# An antibody Fv against an Hpt domain-containing protein from Paracoccaceae

Target: MRMTGGVRMLPGGIAGALQRAGIGPDDGTLDVMAFETILAEFGPDLLSRVAASFRAEAQGALDALDTAVAARDAVAAGQQCHFIKGSALYLALGRLSGLCERLEGEARSGECPGPDAAASLRAEVIHGLDALIALGLLTDR

Starting Fv, numbered sequentially along each chain: VH: EVQLQESGPSLVKPSQTLSLTCSVTGVSIKLKLLNWIRKFPGNKFEYMGYILNPRFIFYNPSLKSRISFTRDTSKNQFYLKLNSVTTEDTATYYCAIHPRGIWGAGTTVTVSS VL: DVVMTQSPVSLPVSLGDQASISCRSSQSLVDSNGDNALHWFLQKPGQSPKLLIYKASIRASGVPDRFSGSGSGTDFTFKISRVEAEDLGVYFCFQTKQDLITFGGGTKLEIK

All structures and binding effects here are computed rather than measured, and the predictions may be mistaken.

## Light CDR1 and the heavy loops near target Tyr90

The first mutant combines heavy Arg55Phe with light Asp31Phe. The arginine lies against target Phe83, while the aspartate only grazes target Pro44 and Asp45. Predicted affinity falls sharply. The complex cannot be placed reliably, so contacts offer no explanation.

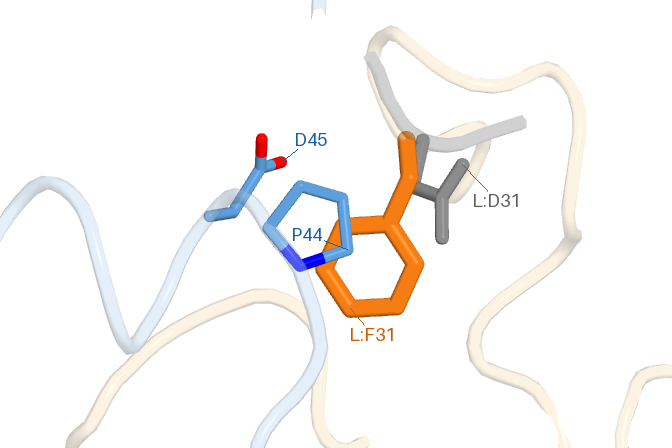
Light Asp31Phe beside target Pro44 and Asp45, with the old side chain gray, the new one orange and target residues blue. Each close-up shows one of several predicted models, with close polar atoms joined by dashes; the description keeps to bonds found in a majority of the models.

Heavy Leu52Val comes with light Asp31His. The leucine, in CDR2, touches target Phe42 and Tyr90 and hydrogen-bonds to Tyr90 through its backbone. The modelled interaction gets much weaker, with no dependable pose. Valine may be too short for these rings, though the histidine could equally be responsible.

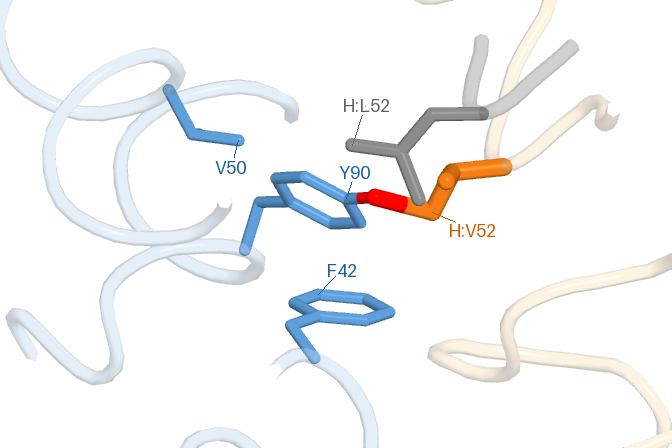
Heavy Leu52Val with target Phe42, Val50 and Tyr90.

Heavy Leu31Ser, paired with light Asp31Ala, replaces a CDR1 leucine resting on target Leu89 and Tyr90. The pair is computed to be unfavorable. The pose is again uncertain, but a small polar serine would plausibly leave that hydrophobic patch uncovered.

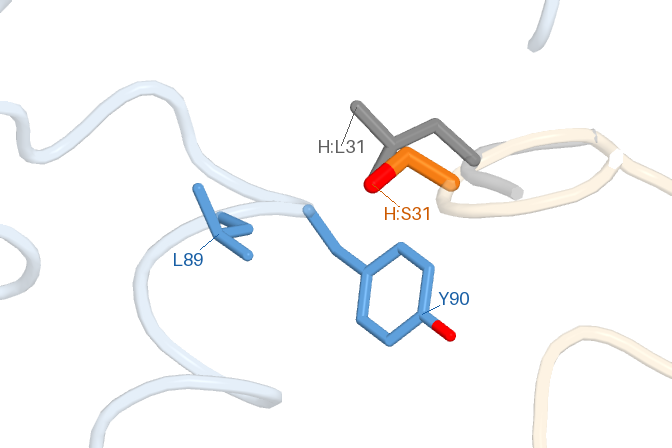
Heavy Leu31Ser with target Leu89 and Tyr90.

Heavy Tyr50Asn and light Asp31Ser replace two marginal contacts, the tyrosine just reaching target Leu46. Predicted affinity falls a long way, and no trustworthy pose emerges. Such slight contacts hardly explain the loss, so either residue may help shape its loop.

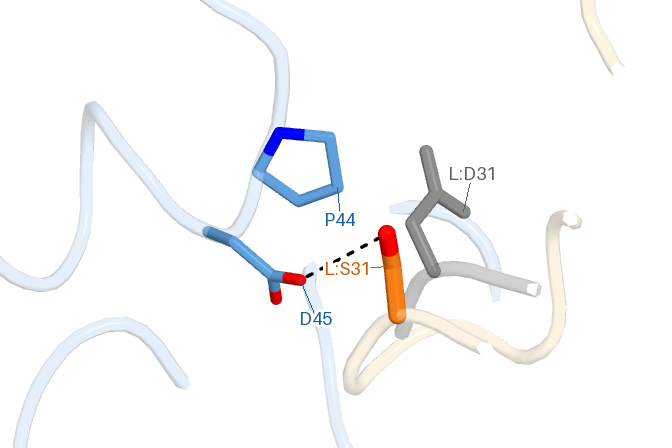
Light Asp31Ser near target Pro44 and Asp45.

## Heavy CDR3 and the surface around target Glu41 and Pro44

Next come heavy His98Leu and light Asn33Tyr. The histidine touches target Glu41 and hydrogen-bonds to its backbone; the asparagine bonds to the backbone of target Val7 and Arg8 and touches Arg8 and Pro44. The modelled interaction gets stronger, and this becomes the parent sequence. Heavy Leu98 scarcely reaches the target, but light Tyr33 settles against target Leu10, Leu39 and Pro44 and bonds to the Leu135 backbone. Heavy Lys32 gains a salt bridge to target Glu41, while light Asp35 loses its bridge to target Arg8. Burying an aromatic ring is a likely benefit, although neither change is tested alone.

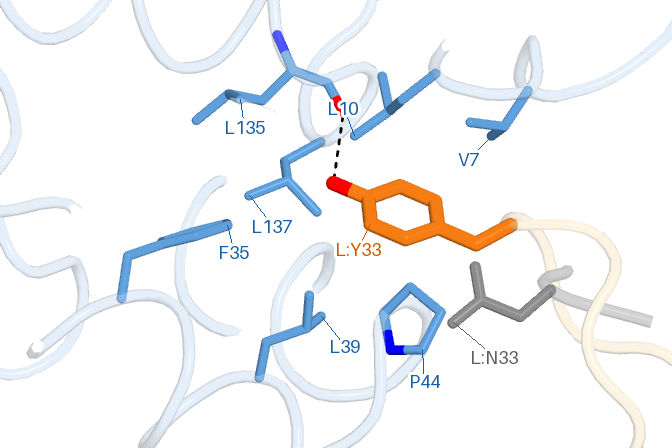
Light Asn33Tyr among target Val7, Leu10, Leu39, Pro44 and Leu135.

Heavy Arg55Ser and Leu98Val follow. In this parent the arginine pairs with target Glu57 besides touching Phe83, and the leucine brushes target Glu41. Predicted affinity falls. Valine makes closer contact with Glu41, but serine has no lasting partner, and two hydrogen bonds elsewhere disappear. Lost reach and charge at heavy 55 may contribute.

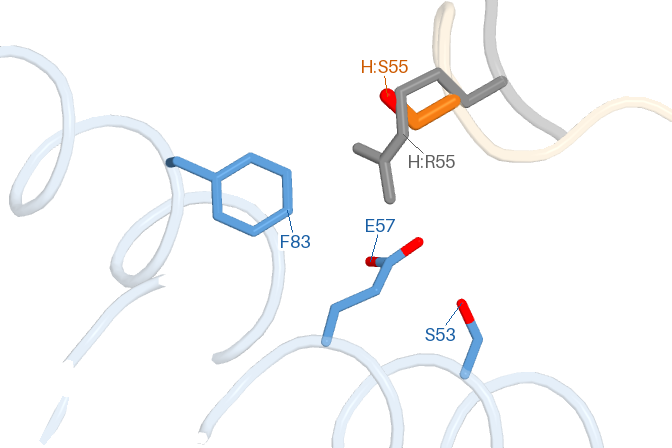
Heavy Arg55Ser near target Ser53, Glu57 and Phe83.

Heavy Arg55Gly removes the same side chain, together with light Asp31Gly, where the aspartate now rests on target Pro44. This is computed to be unfavorable. Heavy Gly55 loses touch with the target, light Gly31 only skims target Asp45, and the bridge from heavy Lys32 to target Glu41 goes. Some contacts form elsewhere, but two glycines probably loosen the loops.

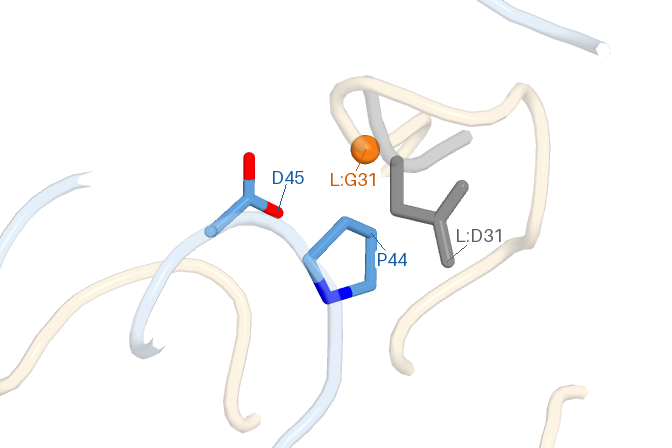
Light Asp31Gly beside target Pro44 and Asp45.

Heavy Tyr50Leu and light Asp31Tyr alter the residues lying against target Leu46 and Pro44, respectively. The modelled interaction becomes far weaker. Without a credible pose, the damage cannot be assigned to either change.

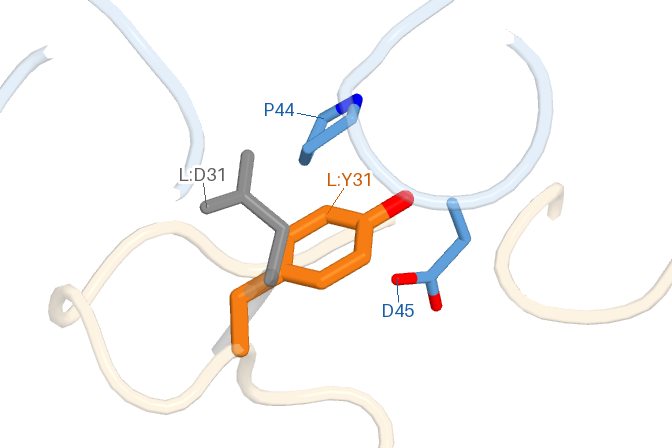
Light Asp31Tyr near target Pro44 and Asp45.

Heavy Lys32Arg and Pro99Arg both involve target Glu41, which the lysine bridges and the proline touches. Predicted affinity rises, and both changes enter the parent sequence. Heavy Arg32 keeps the bridge, heavy Arg99 touches target Glu41 and Phe42 and bonds to the Phe42 backbone, and heavy Arg100 also reaches Glu41. Two hydrogen bonds are lost elsewhere, but long cationic side chains seem to suit this acidic spot.

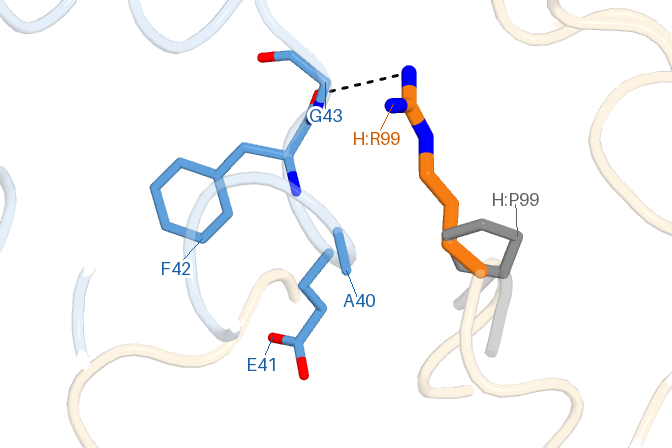
Heavy Pro99Arg along target Ala40, Glu41, Phe42 and Gly43.

## The target's N-terminal loop and Leu46 helix

Heavy Tyr50Trp enlarges the ring on target Leu46, and light Gly34Trp replaces a glycine just within reach of target Val7 and Arg8. Predicted affinity is essentially unchanged, so the parent stays. Heavy Trp50 retains the Leu46 contact, and light Trp34 lies against target Val7 and Met9. Covering more of this possibly mobile loop brings no evident gain.

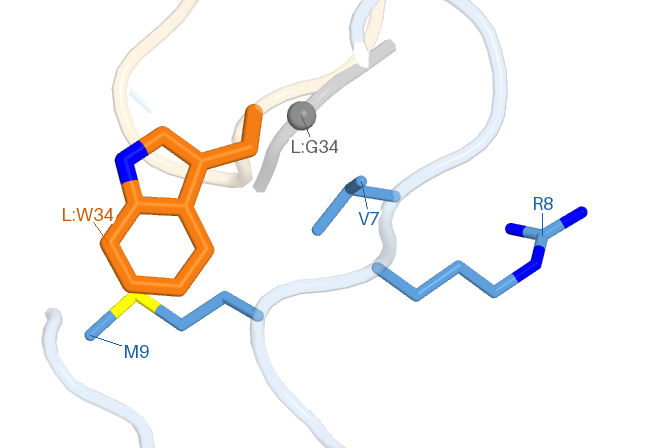
Light Gly34Trp beside target Val7, Arg8 and Met9.

Heavy Phe56Val is combined with light Ser32Phe. The original phenylalanine spans target Leu46, Arg49, Val50 and Ser53, and the serine hydrogen-bonds to target Asp45. The modelled interaction gets weaker. Valine only brushes Leu46, while the new phenylalanine trades the hydrogen bonds for contact with target Pro44, Asp45, Ser48 and Leu137. Both the uncovered helix and the loss of polar pairing could be costly.

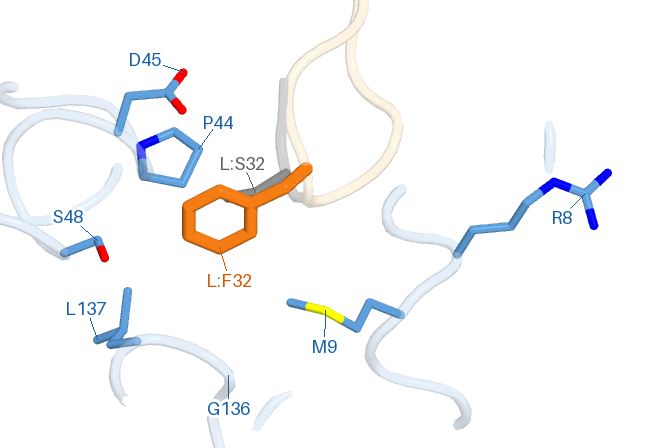
Light Ser32Phe among target Pro44, Asp45, Ser48 and Leu137.

## The heavy loops from target Glu41 to Tyr90

Heavy Leu33His and Arg99Phe replace a leucine touching target Phe42 and Leu46 and the arginine bonded to the Phe42 backbone. The computed effect is about neutral, and neither is kept. Phenylalanine touches only target Glu41, while histidine contacts Glu41 and Phe42 and bonds to Glu41 through its backbone. One hydrogen bond may compensate for the other.

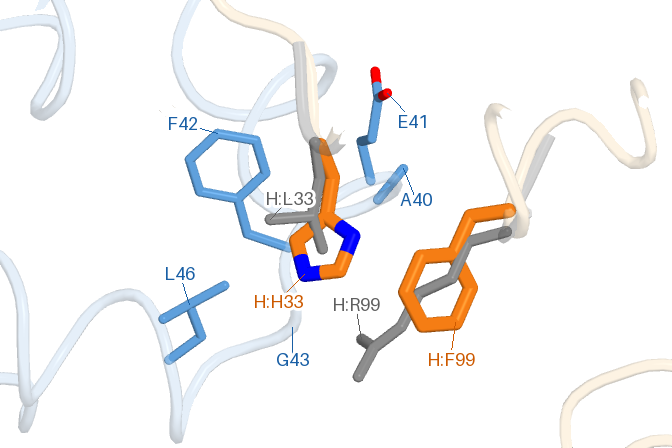
Heavy Arg99Phe and Leu33His around target Glu41, Phe42 and Leu46.

Heavy Leu31Arg and Arg55Lys change the residues facing target Leu89 and Tyr90, and target Glu57 and Phe83, respectively. Predicted affinity holds level, and the parent stands. Heavy Arg31 preserves both contacts, presumably with its aliphatic stem, and lysine keeps the Glu57 bridge without touching Phe83.

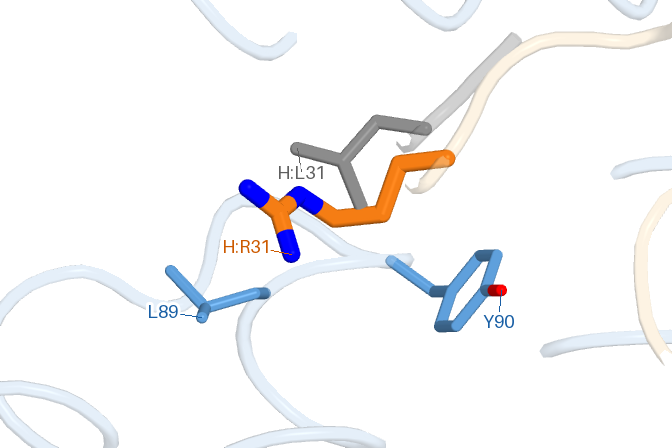
Heavy Leu31Arg against target Leu89 and Tyr90.

Heavy Ile97Tyr and light Asp31Val replace a faint contact with target Glu41 and a firmer one with target Pro44. The combination is computed to be strongly unfavorable. Neither newcomer does more than graze the target, and despite some gains elsewhere, heavy-chain contacts with target Phe83, Leu89 and Tyr90 are lost. These distant effects suggest disturbed loop geometry.

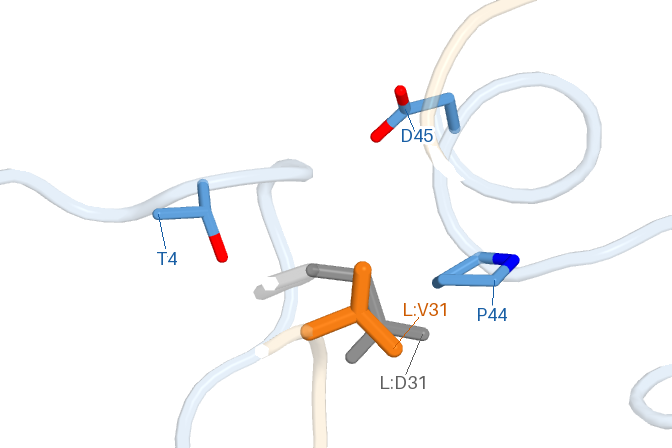
Light Asp31Val near target Thr4, Pro44 and Asp45.

Heavy Leu52Ile and Asn53Lys change neighbors that both touch target Tyr90, the leucine also meeting Phe42. Predicted affinity rises, making this the parent sequence. Isoleucine keeps both contacts, adds target Leu46 and bonds through its backbone to Tyr90, as heavy Leu31 now does too; lysine stays against Tyr90. A snugger hydrophobic fit is plausible, though the credit cannot be divided. Heavy Arg55 loses target Glu57 and Phe83, so those contacts appear dispensable here.

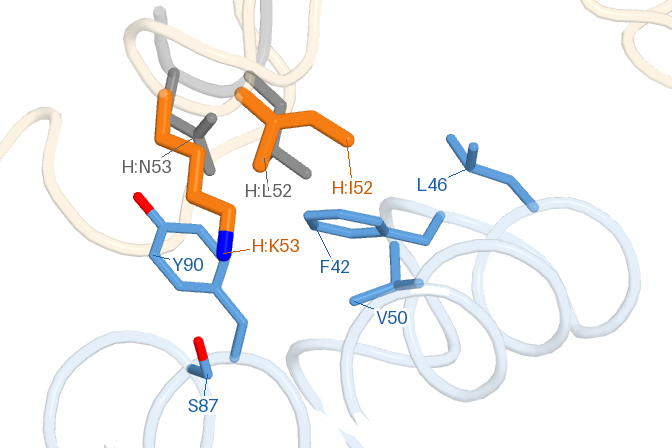
Heavy Leu52Ile and Asn53Lys with target Phe42, Leu46, Val50 and Tyr90.

## Contacts at target Glu41, Arg49 and Leu39

Heavy Arg32Tyr and light Asp99Tyr replace residues that form salt bridges with target Glu41 and Arg49, respectively. The modelled interaction gets much weaker. The tyrosines still touch those partners, and light Tyr99 adds target Leu46, but the pose shifts and heavy Leu31 leaves target Tyr90. Aromatic contact apparently cannot replace the two charge pairs.

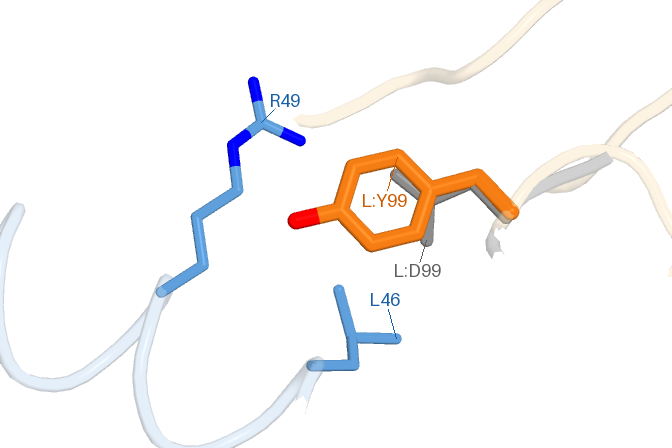
Light Asp99Tyr beside target Leu46 and Arg49.

Heavy Arg100Leu comes with light Tyr33Trp. The arginine now bridges to target Glu41, and the tyrosine sits among target Leu10, Leu39 and Pro44, bonded to the Leu135 backbone. Predicted affinity falls. Leucine finds no steady contact; tryptophan additionally reaches target Gly6, Val7 and Phe35 but lacks the Leu135 bond. Heavy Arg99 also loses its bond to target Phe42. The extra surface probably fails to repay these polar losses.

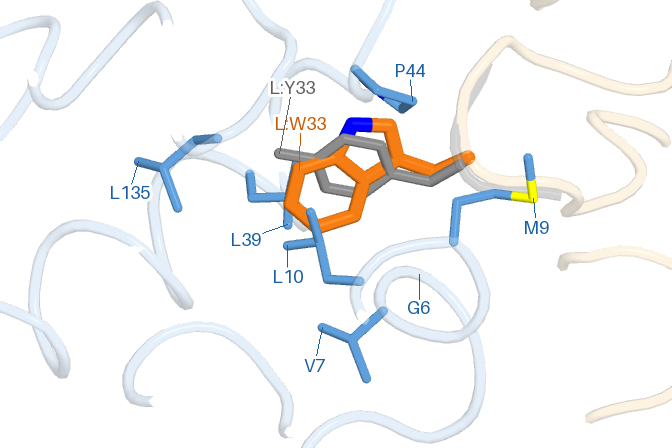
Light Tyr33Trp among target Gly6, Val7, Leu10, Leu39, Pro44 and Leu135.

## The complex as a whole

The best design carries heavy Lys32Arg, Leu52Ile, Asn53Lys, His98Leu and Pro99Arg with light Asn33Tyr. Its predicted affinity is far above that of the starting Fv, and its interface is modelled with confidence.

Final Fv: VH: EVQLQESGPSLVKPSQTLSLTCSVTGVSIKLRLLNWIRKFPGNKFEYMGYIIKPRFIFYNPSLKSRISFTRDTSKNQFYLKLNSVTTEDTATYYCAILRRGIWGAGTTVTVSS VL: DVVMTQSPVSLPVSLGDQASISCRSSQSLVDSYGDNALHWFLQKPGQSPKLLIYKASIRASGVPDRFSGSGSGTDFTFKISRVEAEDLGVYFCFQTKQDLITFGGGTKLEIK

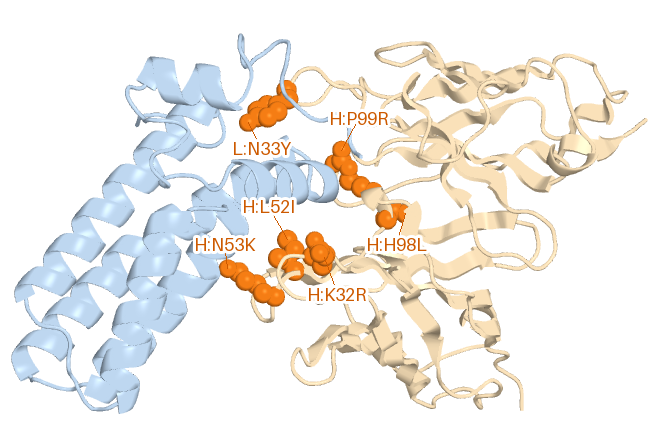
The final complex, with the target pale blue, the binder pale orange and the side chains that differ from the start as orange spheres.

## What this target wants from a binder

Because changes come in pairs, individual preferences remain inferences. The predictions favor nonpolar coverage of target Phe42, Leu46, Val50, Leu89 and Tyr90: a long side chain at heavy 31, isoleucine at heavy 52 with lysine beside it at 53, and aromatics at heavy 50 and 56. Target Tyr90 also takes hydrogen bonds from the heavy backbone and from framework residue heavy Arg71. At light 33 they favor tyrosine, which fills the patch at target Leu10, Leu39 and Pro44 while bonding to the Leu135 backbone.

They also favor complementary polar groups: arginines at heavy 32 and 100 around target Glu41, with heavy Arg99 more replaceable; light Asp99 opposite target Arg49; and light Ser32 and Lys97 at target Asp45.

They argue against shrinking the hydrophobic contacts or trading salt bridges and hydrogen bonds for bulk. Light Asp31 is best left alone too: its contacts are modest, yet every mutant that replaces it has lower predicted affinity.